Interviewer: The target is a pentapeptide repeat-containing protein from Gaiella sp., possibly just one domain of it.

Target sequence: DCRLDLVGLRFAKLERVVFRDCRMSECDFYEASLKDVTFERCELRGARFSGATIERVDLSACDLAGASGVDALRGARMSWDDVLANAPVFASALGIEILD

The starting binder is an antibody Fv: VH: QVQLQQSDAELVKPGASVKISCKASGYTATNAIFHWVKQKPEQGLEWIGYILASYGITKYNEKFKGKATLTADKSSSTAYMQLNSLTSEDSAVYFCKMFPQMYWGQGTTLTVSS VL: DIVMTQSQKFMSTSLGNRVSVTCKASQNVNEEVAWFQQKPGQSPKTLIYSAKYRQSGVPDRFTGSGSGTDFTLTINNVQSEDLAEYFCQQNYGGSSTFGGGTKLEIK

In silico complex, binder last:
Amino acid sequence: DCRLDLVGLRFAKLERVVFRDCRMSECDFYEASLKDVTFERCELRGARFSGATIERVDLSACDLAGASGVDALRGARMSWDDVLANAPVFASALGIEILD
Amino acid sequence: QVQLQQSDAELVKPGASVKISCKASGYTATNAIFHWVKQKPEQGLEWIGYILASYGITKYNEKFKGKATLTADKSSSTAYMQLNSLTSEDSAVYFCKMFPQMYWGQGTTLTVSS
Amino acid sequence: DIVMTQSQKFMSTSLGNRVSVTCKASQNVNEEVAWFQQKPGQSPKTLIYSAKYRQSGVPDRFTGSGSGTDFTLTINNVQSEDLAEYFCQQNYGGSSTFGGGTKLEIK
Repeated sequence: DCRLDLVGLRFAKLERVVFRDCRMSECDFYEASLKDVTFERCELRGARFSGATIERVDLSACDLAGASGVDALRGARMSWDDVLANAPVFASALGIEILD
Repeated sequence: QVQLQQSDAELVKPGASVKISCKASGYTATNAIFHWVKQKPEQGLEWIGYILASYGITKYNEKFKGKATLTADKSSSTAYMQLNSLTSEDSAVYFCKMFPQMYWGQGTTLTVSS
Repeated sequence: DIVMTQSQKFMSTSLGNRVSVTCKASQNVNEEVAWFQQKPGQSPKTLIYSAKYRQSGVPDRFTGSGSGTDFTLTINNVQSEDLAEYFCQQNYGGSSTFGGGTKLEIK
């Protein structure tokens, strides 16, 4: 239950960390290393993941709207509802235009 | 904290239609998914379908295609389920539940009686 | 359809004991299982989602485990307020089914 809005975690090495009920809007993970990290019910709107590397990362019940660099989340695990709710972010990362 | 408020109980005649609402308050998630569930007395729970409110994207349990129609008004954070061609088999309590903040509405009792 | 089987319809226990409610899926559902508590006359309440994560506000004496086809909800140090029916639900691929429920009685 942490407030980490706009926090810079660039180049950070995070291992065996659980972020639970955290507000992390626009949190910056540029080139961070995330190993055995879980985000549970976190607000990650506008978070930046460019260049991050991950190993065994779960994102569960998170809001990733407007996040960038999400191609770095390759290999992360998300539930069906998590993928569905955040689908626009992944489409944007691939340059896919969502028609109205 | 998030609350889901459903519309009041309904008593309707066979053949009619009803529209049940589910309004989320205290909710700030960018995109919400609303699931609808049917429960008859002393019976299990049946999933009806979902709607991704911001985009109107739906998926239905095949058993409820043609029976249920899911819609949403993203500006008011309200999901709706319309049930058509009602019969006594549709008498049940209907719940909405949402994602990501996984709360359930209080339920809406539907009684279909001649 | 994926069938979720809760083989125990009724369970009895005493205050302070540990109980395990099980649920078996007819095919692999990865970790896409949730557990709900429903007290008489009330709507369900989410306890566990994605097999193992506790919903906000749920006491840590409730834990979930399992993957694939076999899932368990464990209630430690059972309290009187735990008198309820417990349901599992799979959400694999976006289509859901529920288990038949397990009613917990406390002596």

Where is the site?

Designer: It spans strands, loops and a helical stretch around D81. Every structure and outcome here is computed rather than measured. Binder residues carry HC or LC, for heavy or light chain, and are numbered sequentially along each. Unmarked residues are the target's.

Interviewer: The first variant has F to V at HC position 99 and R to F at LC position 54. What do the originals touch?

Designer: HC F99 rests against A61, D81, D82 and A85, while the backbone of LC R54 hydrogen-bonds to R41. The pair is expected to hurt. That backbone bond survives, but valine reaches only D81, probably being too small to span the patch.

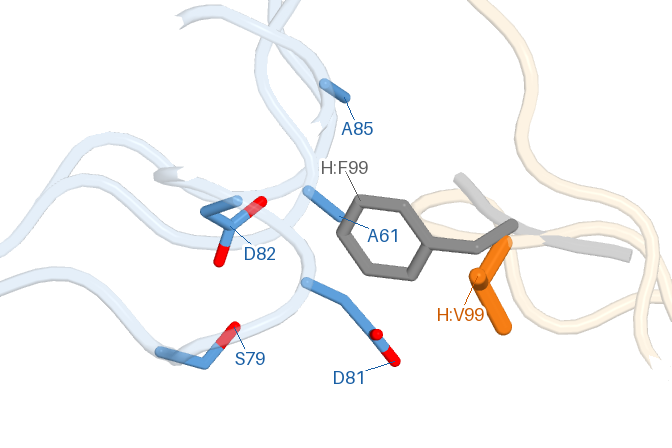
HC F99 to V near A61, D81, D82 and A85, with old side chains gray, new ones orange and target residues blue. These views use one predicted model apiece and draw its polar contacts as dashes; a bond that most other predictions lack is treated as absent in the text.

Interviewer: What about F to M at HC position 99, with E to L at LC position 32?

Designer: LC E32 touches S79 and W80 and hydrogen-bonds to the W80 backbone. This variant is far less likely to bind, by the model. Leucine cannot make that bond, and methionine keeps only D81, so either may contribute.

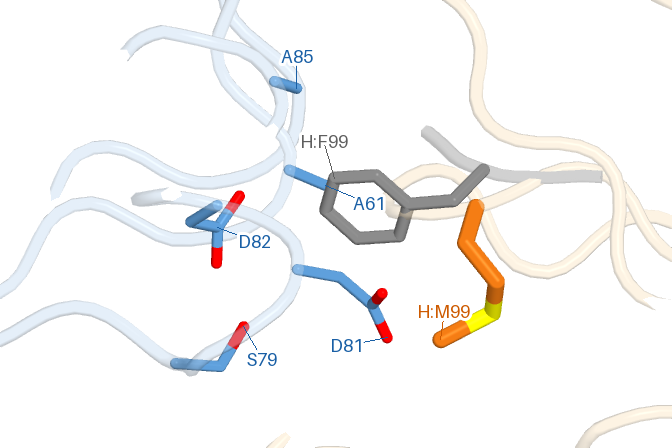
HC F99 to M near A61, D81, D82 and A85.

Interviewer: And in LC, N to G at position 30 with E to D at position 32?

Designer: LC N30, unlike LC E32, has no stable contact. Predicted binding is about unchanged. The shorter aspartate only grazes S79 and W80, so those contacts seem dispensable, at least with the charge retained.

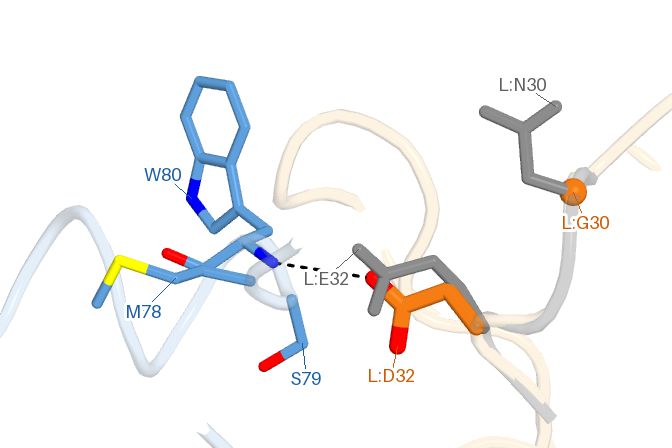
LC E32 to D and LC N30 to G, with S79 and W80.

Interviewer: Suppose F to V at HC position 99 comes with Y to F at LC position 49?

Designer: LC Y49, a framework residue, hydrogen-bonds to R41 and lies against R41, S60 and A61. The model makes this variant less likely to bind. Phenylalanine keeps the packing but lacks the bonding hydroxyl. Valine again reaches only D81, and HC T30 loses D63 and A65, leaving several possible causes.

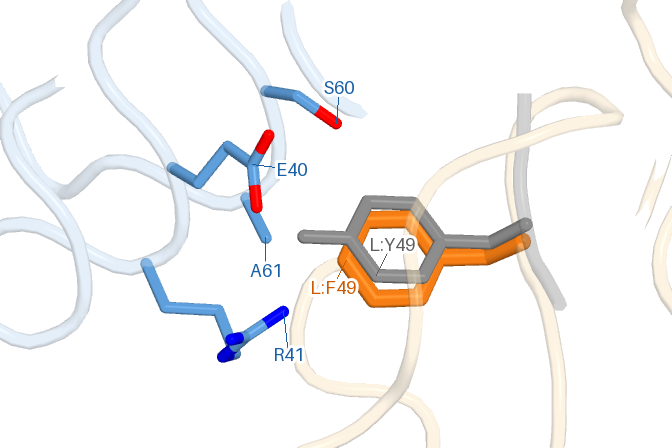
LC Y49 to F near R41, S60 and A61.

Interviewer: What about Y to R at HC position 27 and T to I at HC position 28?

Designer: HC Y27 has no lasting contact, and the HC T28 backbone hydrogen-bonds to R45. These replacements are expected to help, making this the best design so far. Arginine forms a salt bridge with E43, despite lying against the like-charged R23, while isoleucine makes no stable contact. The bridge is a plausible reason, though neither replacement appears alone.

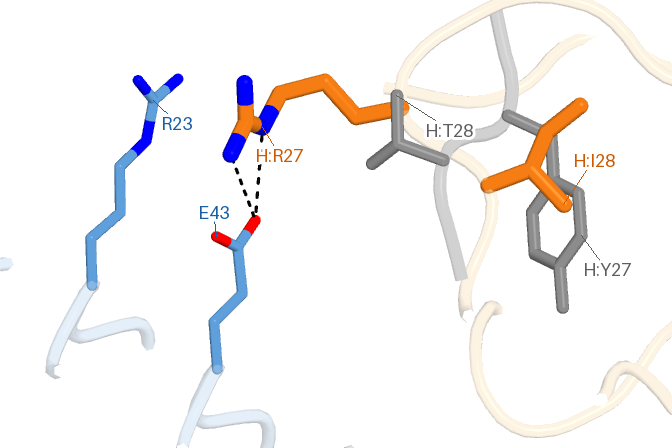
HC Y27 to R and HC T28 to I, with R23 and E43.

Interviewer: On that design, how do T to D at HC position 30 and Y to V at LC position 49 fare?

Designer: Here HC T30 hydrogen-bonds to R45 and D63 and touches A65, and LC Y49 holds R41 and A61. Binding becomes less likely, by the model. Aspartate pairs with R45 but loses A65 and D63, which may repel it. Valine gives up the tyrosine's contacts and only brushes S60.

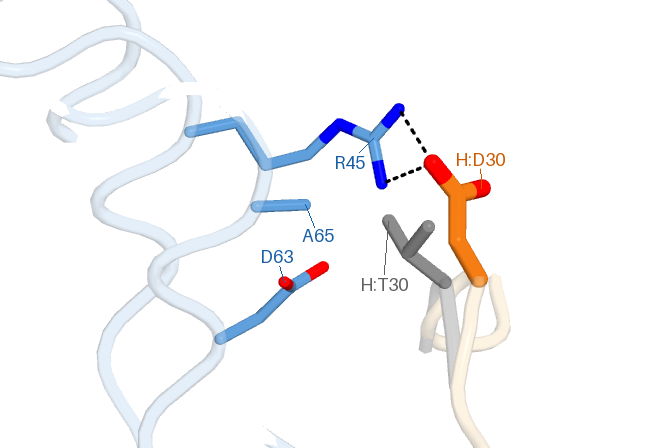
HC T30 to D near R45, D63 and A65.

Interviewer: And H to K at HC position 35, with N to G at LC position 30?

Designer: HC H35 hydrogen-bonds to D81, and LC N30 has no regular partner. This variant is more likely to bind, by the model, and becomes the best design so far. Lysine makes a salt bridge with D81. Glycine adds no contact and appeared earlier in a neutral variant, so lysine is the likelier contributor.

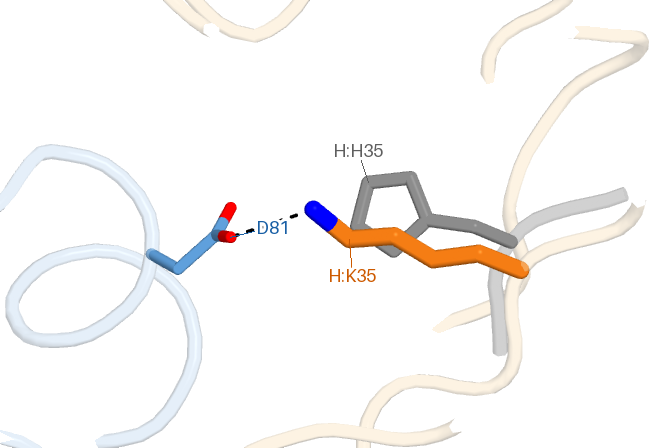
HC H35 to K beside D81.

Interviewer: With those carried forward, what of F to V at HC position 99 and G to D at LC position 93?

Designer: HC F99 still covers its patch, while LC G93 skims W80. This combination is expected to hurt. Aspartate also just skims W80, and valine again loses A61, D82 and A85, which points toward the missing ring.

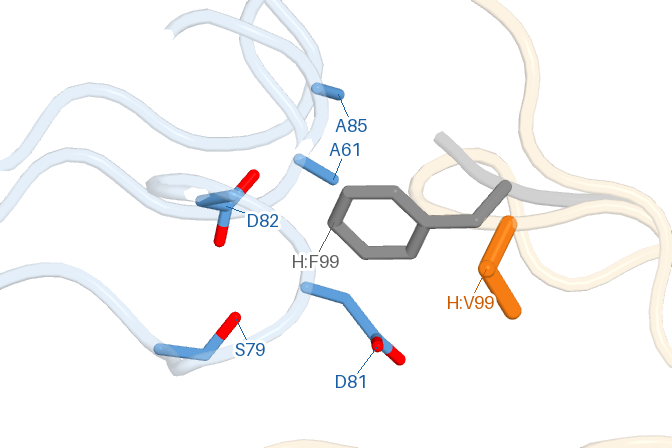
HC F99 to V near A61, D81, D82 and A85.

Interviewer: In LC, what about Y to W at position 53 and S to G at position 56?

Designer: LC Y53 lies across T38, E40 and S60 and hydrogen-bonds to D58. LC S56 touches R41. The variant is much less likely to bind, by the model. Tryptophan loses S60 and the D58 bond, plausibly through its different shape and missing hydroxyl, and glycine hardly reaches R41.

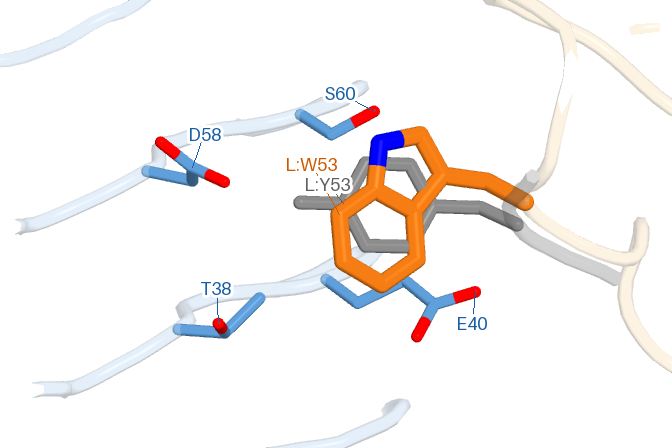
LC Y53 to W near T38, E40, D58 and S60.

Interviewer: And T to R at HC position 30, with G to R at LC position 94?

Designer: HC T30 bonds to D63 and touches A65, while LC G94 grazes W80. The two are expected to hurt badly. HC R30 keeps only A65, perhaps too long to preserve the D63 bonds, and LC R94 finds no partner. HC N31 also loses its bond to the A85 backbone.

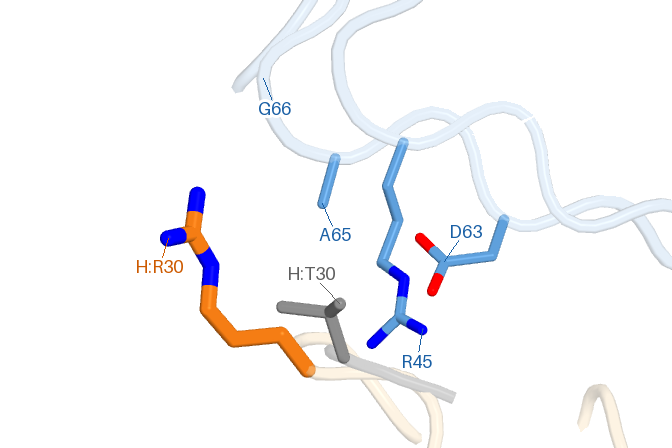
HC T30 to R near R45, D63 and A65.

Interviewer: What happens with Y to W at HC position 50 and E to R at LC position 32?

Designer: HC Y50 leans on L84, and LC E32 meets S79 and W80. By the model, binding is far less likely. Tryptophan keeps L84, but arginine makes no stable contact. The charge reversal may be responsible, though the larger ring could contribute.

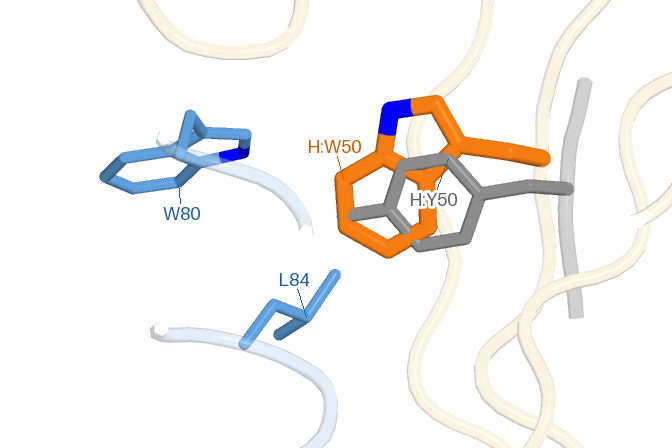
HC Y50 to W near W80 and L84.

Interviewer: In HC, what about T to S at position 30 and A to P at position 32?

Designer: HC T30 holds D63 and A65, while HC A32 has no regular contact. This pair is expected to help and gives the best design so far. Serine lets go of A65, but keeps the D63 bonds and hydrogen-bonds to R45, and HC R27 now packs against E43. Proline has no stable contact but might stiffen the loop. Their shares cannot be separated.

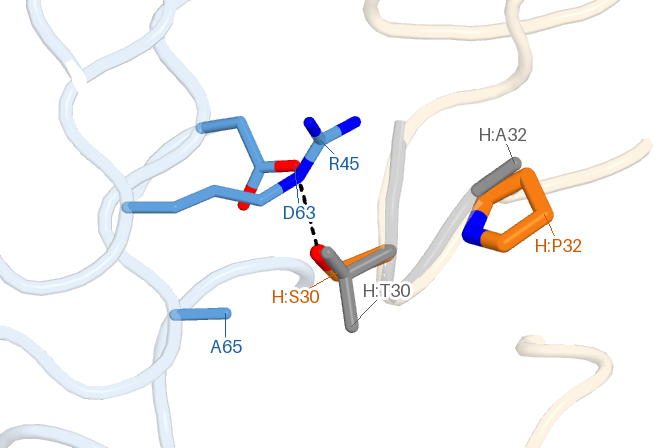
HC T30 to S and HC A32 to P, with R45, D63 and A65.

Interviewer: From there, S to E at HC position 30 and G to S at LC position 93?

Designer: HC S30 links R45 and D63, and LC G93 brushes W80. The variant is less likely to bind, by the model. Glutamate pairs with R45 and touches A65, but holds D63 only through its backbone, suggesting that a hydroxyl suits this spot better. LC S93 still only brushes W80.

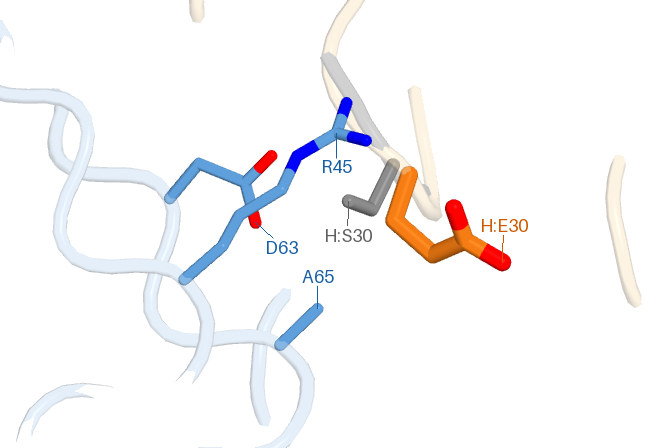
HC S30 to E near R45, D63 and A65.

Interviewer: And Y to R at HC position 55, with E to L at LC position 32?

Designer: HC Y55 rests on P88, while LC E32 touches S79 and bonds to the W80 backbone. These replacements are expected to hurt considerably. Arginine trades P88 for a salt bridge with D100, leucine keeps only S79, and HC I33 and HC F99 lose A85. The bridge apparently cannot compensate.

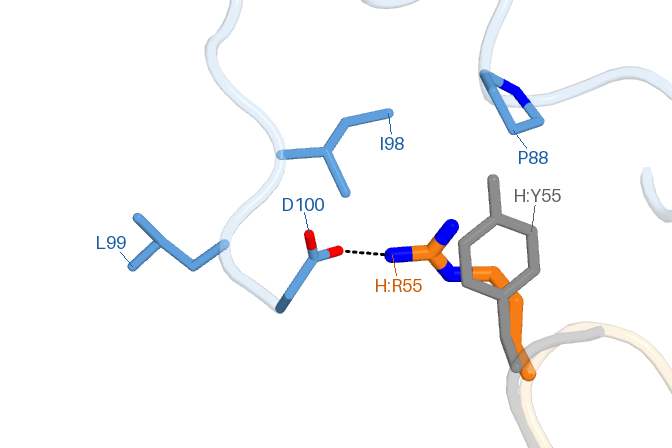
HC Y55 to R near P88 and D100.

Interviewer: In HC, what of I to R at position 33 and F to L at position 99?

Designer: HC I33 contacts D81, L84 and A85, sharing part of the HC F99 patch. The model finds this variant far less likely to bind. Arginine bridges to D81 while HC K35 loses its own bridge, suggesting competition. Leucine reaches only D81.

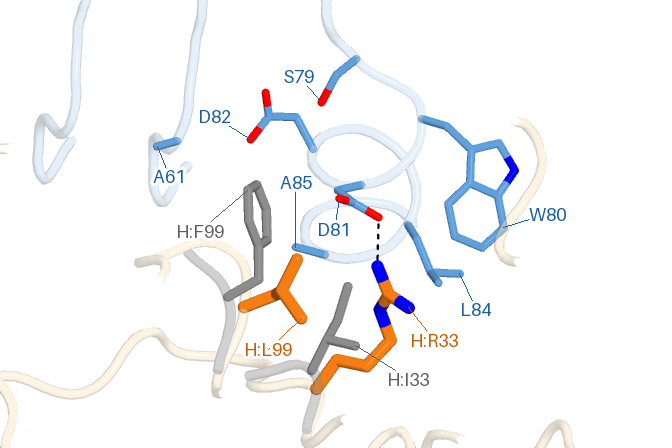
HC F99 to L and HC I33 to R near D81, L84 and A85.

Interviewer: How about R to K at HC position 27 and N to H at LC position 91?

Designer: HC R27 packs against R23 and E43 and bridges to E43. LC N91 hydrogen-bonds to D81. The pair is expected to hurt. Lysine keeps the bridge without the packing, and histidine scarcely meets D81, so either loss could matter.

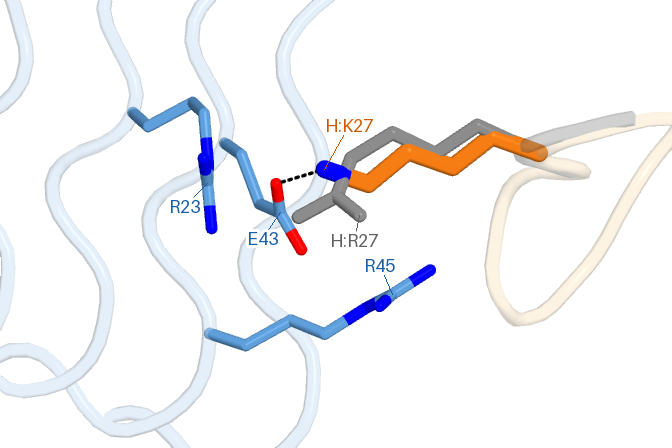
HC R27 to K near R23 and E43.

Interviewer: And K to N at HC position 35, with E to P at LC position 32?

Designer: HC K35 pairs with D81, and LC E32 meets S79 and the W80 backbone. Binding is less likely, by the model. Neither new residue makes a lasting contact, and losing the D81 salt bridge is a plausible cause.

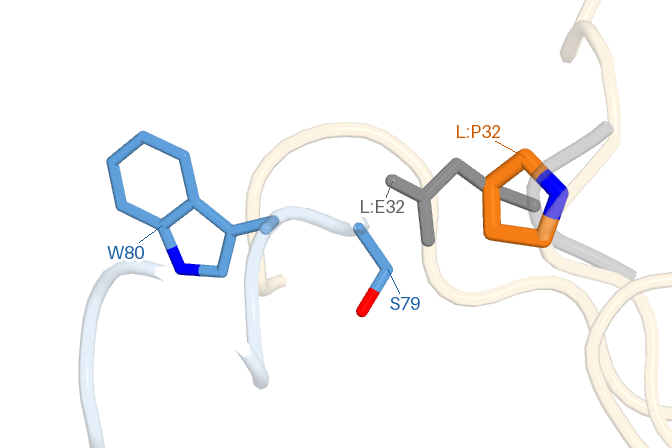
LC E32 to P near S79 and W80.

Interviewer: Which design is best overall?

Designer: The one with HC R27, HC I28, HC S30, HC P32, HC K35 and LC G30. By the model, it is far more likely to bind than the start, and its interface is confidently predicted.

Final sequence: VH: QVQLQQSDAELVKPGASVKISCKASGRIASNPIFKWVKQKPEQGLEWIGYILASYGITKYNEKFKGKATLTADKSSSTAYMQLNSLTSEDSAVYFCKMFPQMYWGQGTTLTVSS VL: DIVMTQSQKFMSTSLGNRVSVTCKASQNVGEEVAWFQQKPGQSPKTLIYSAKYRQSGVPDRFTGSGSGTDFTLTINNVQSEDLAEYFCQQNYGGSSTFGGGTKLEIK

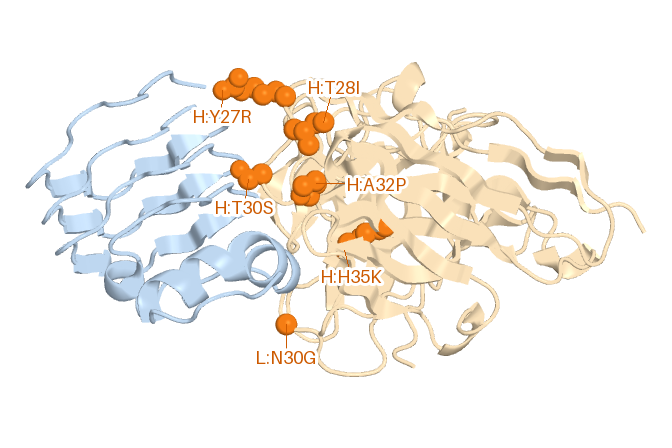
The final complex, with the target pale blue, the binder pale orange and changed side chains as orange spheres.

Interviewer: What does this target want from a binder?

Designer: The predictions favor HC K35 and LC N91 meeting the acidic D81, with HC I33 and the ring of HC F99 covering the surface around it. They favor arginine at HC position 27 for E43, and a small hydroxyl at HC position 30 between R45 and D63. Tyrosines suit LC positions 49 and 53, bonding to R41 and D58, and HC positions 50 and 55, resting on L84 and P88. LC position 32 seems to prefer an acid.

Since replacements came in pairs, these preferences are inferences. The predictions argue against a nonaromatic residue at HC position 99, charge at HC position 30, a second positive side chain competing for D81, and salt bridges gained at the expense of existing packing or hydrogen bonds.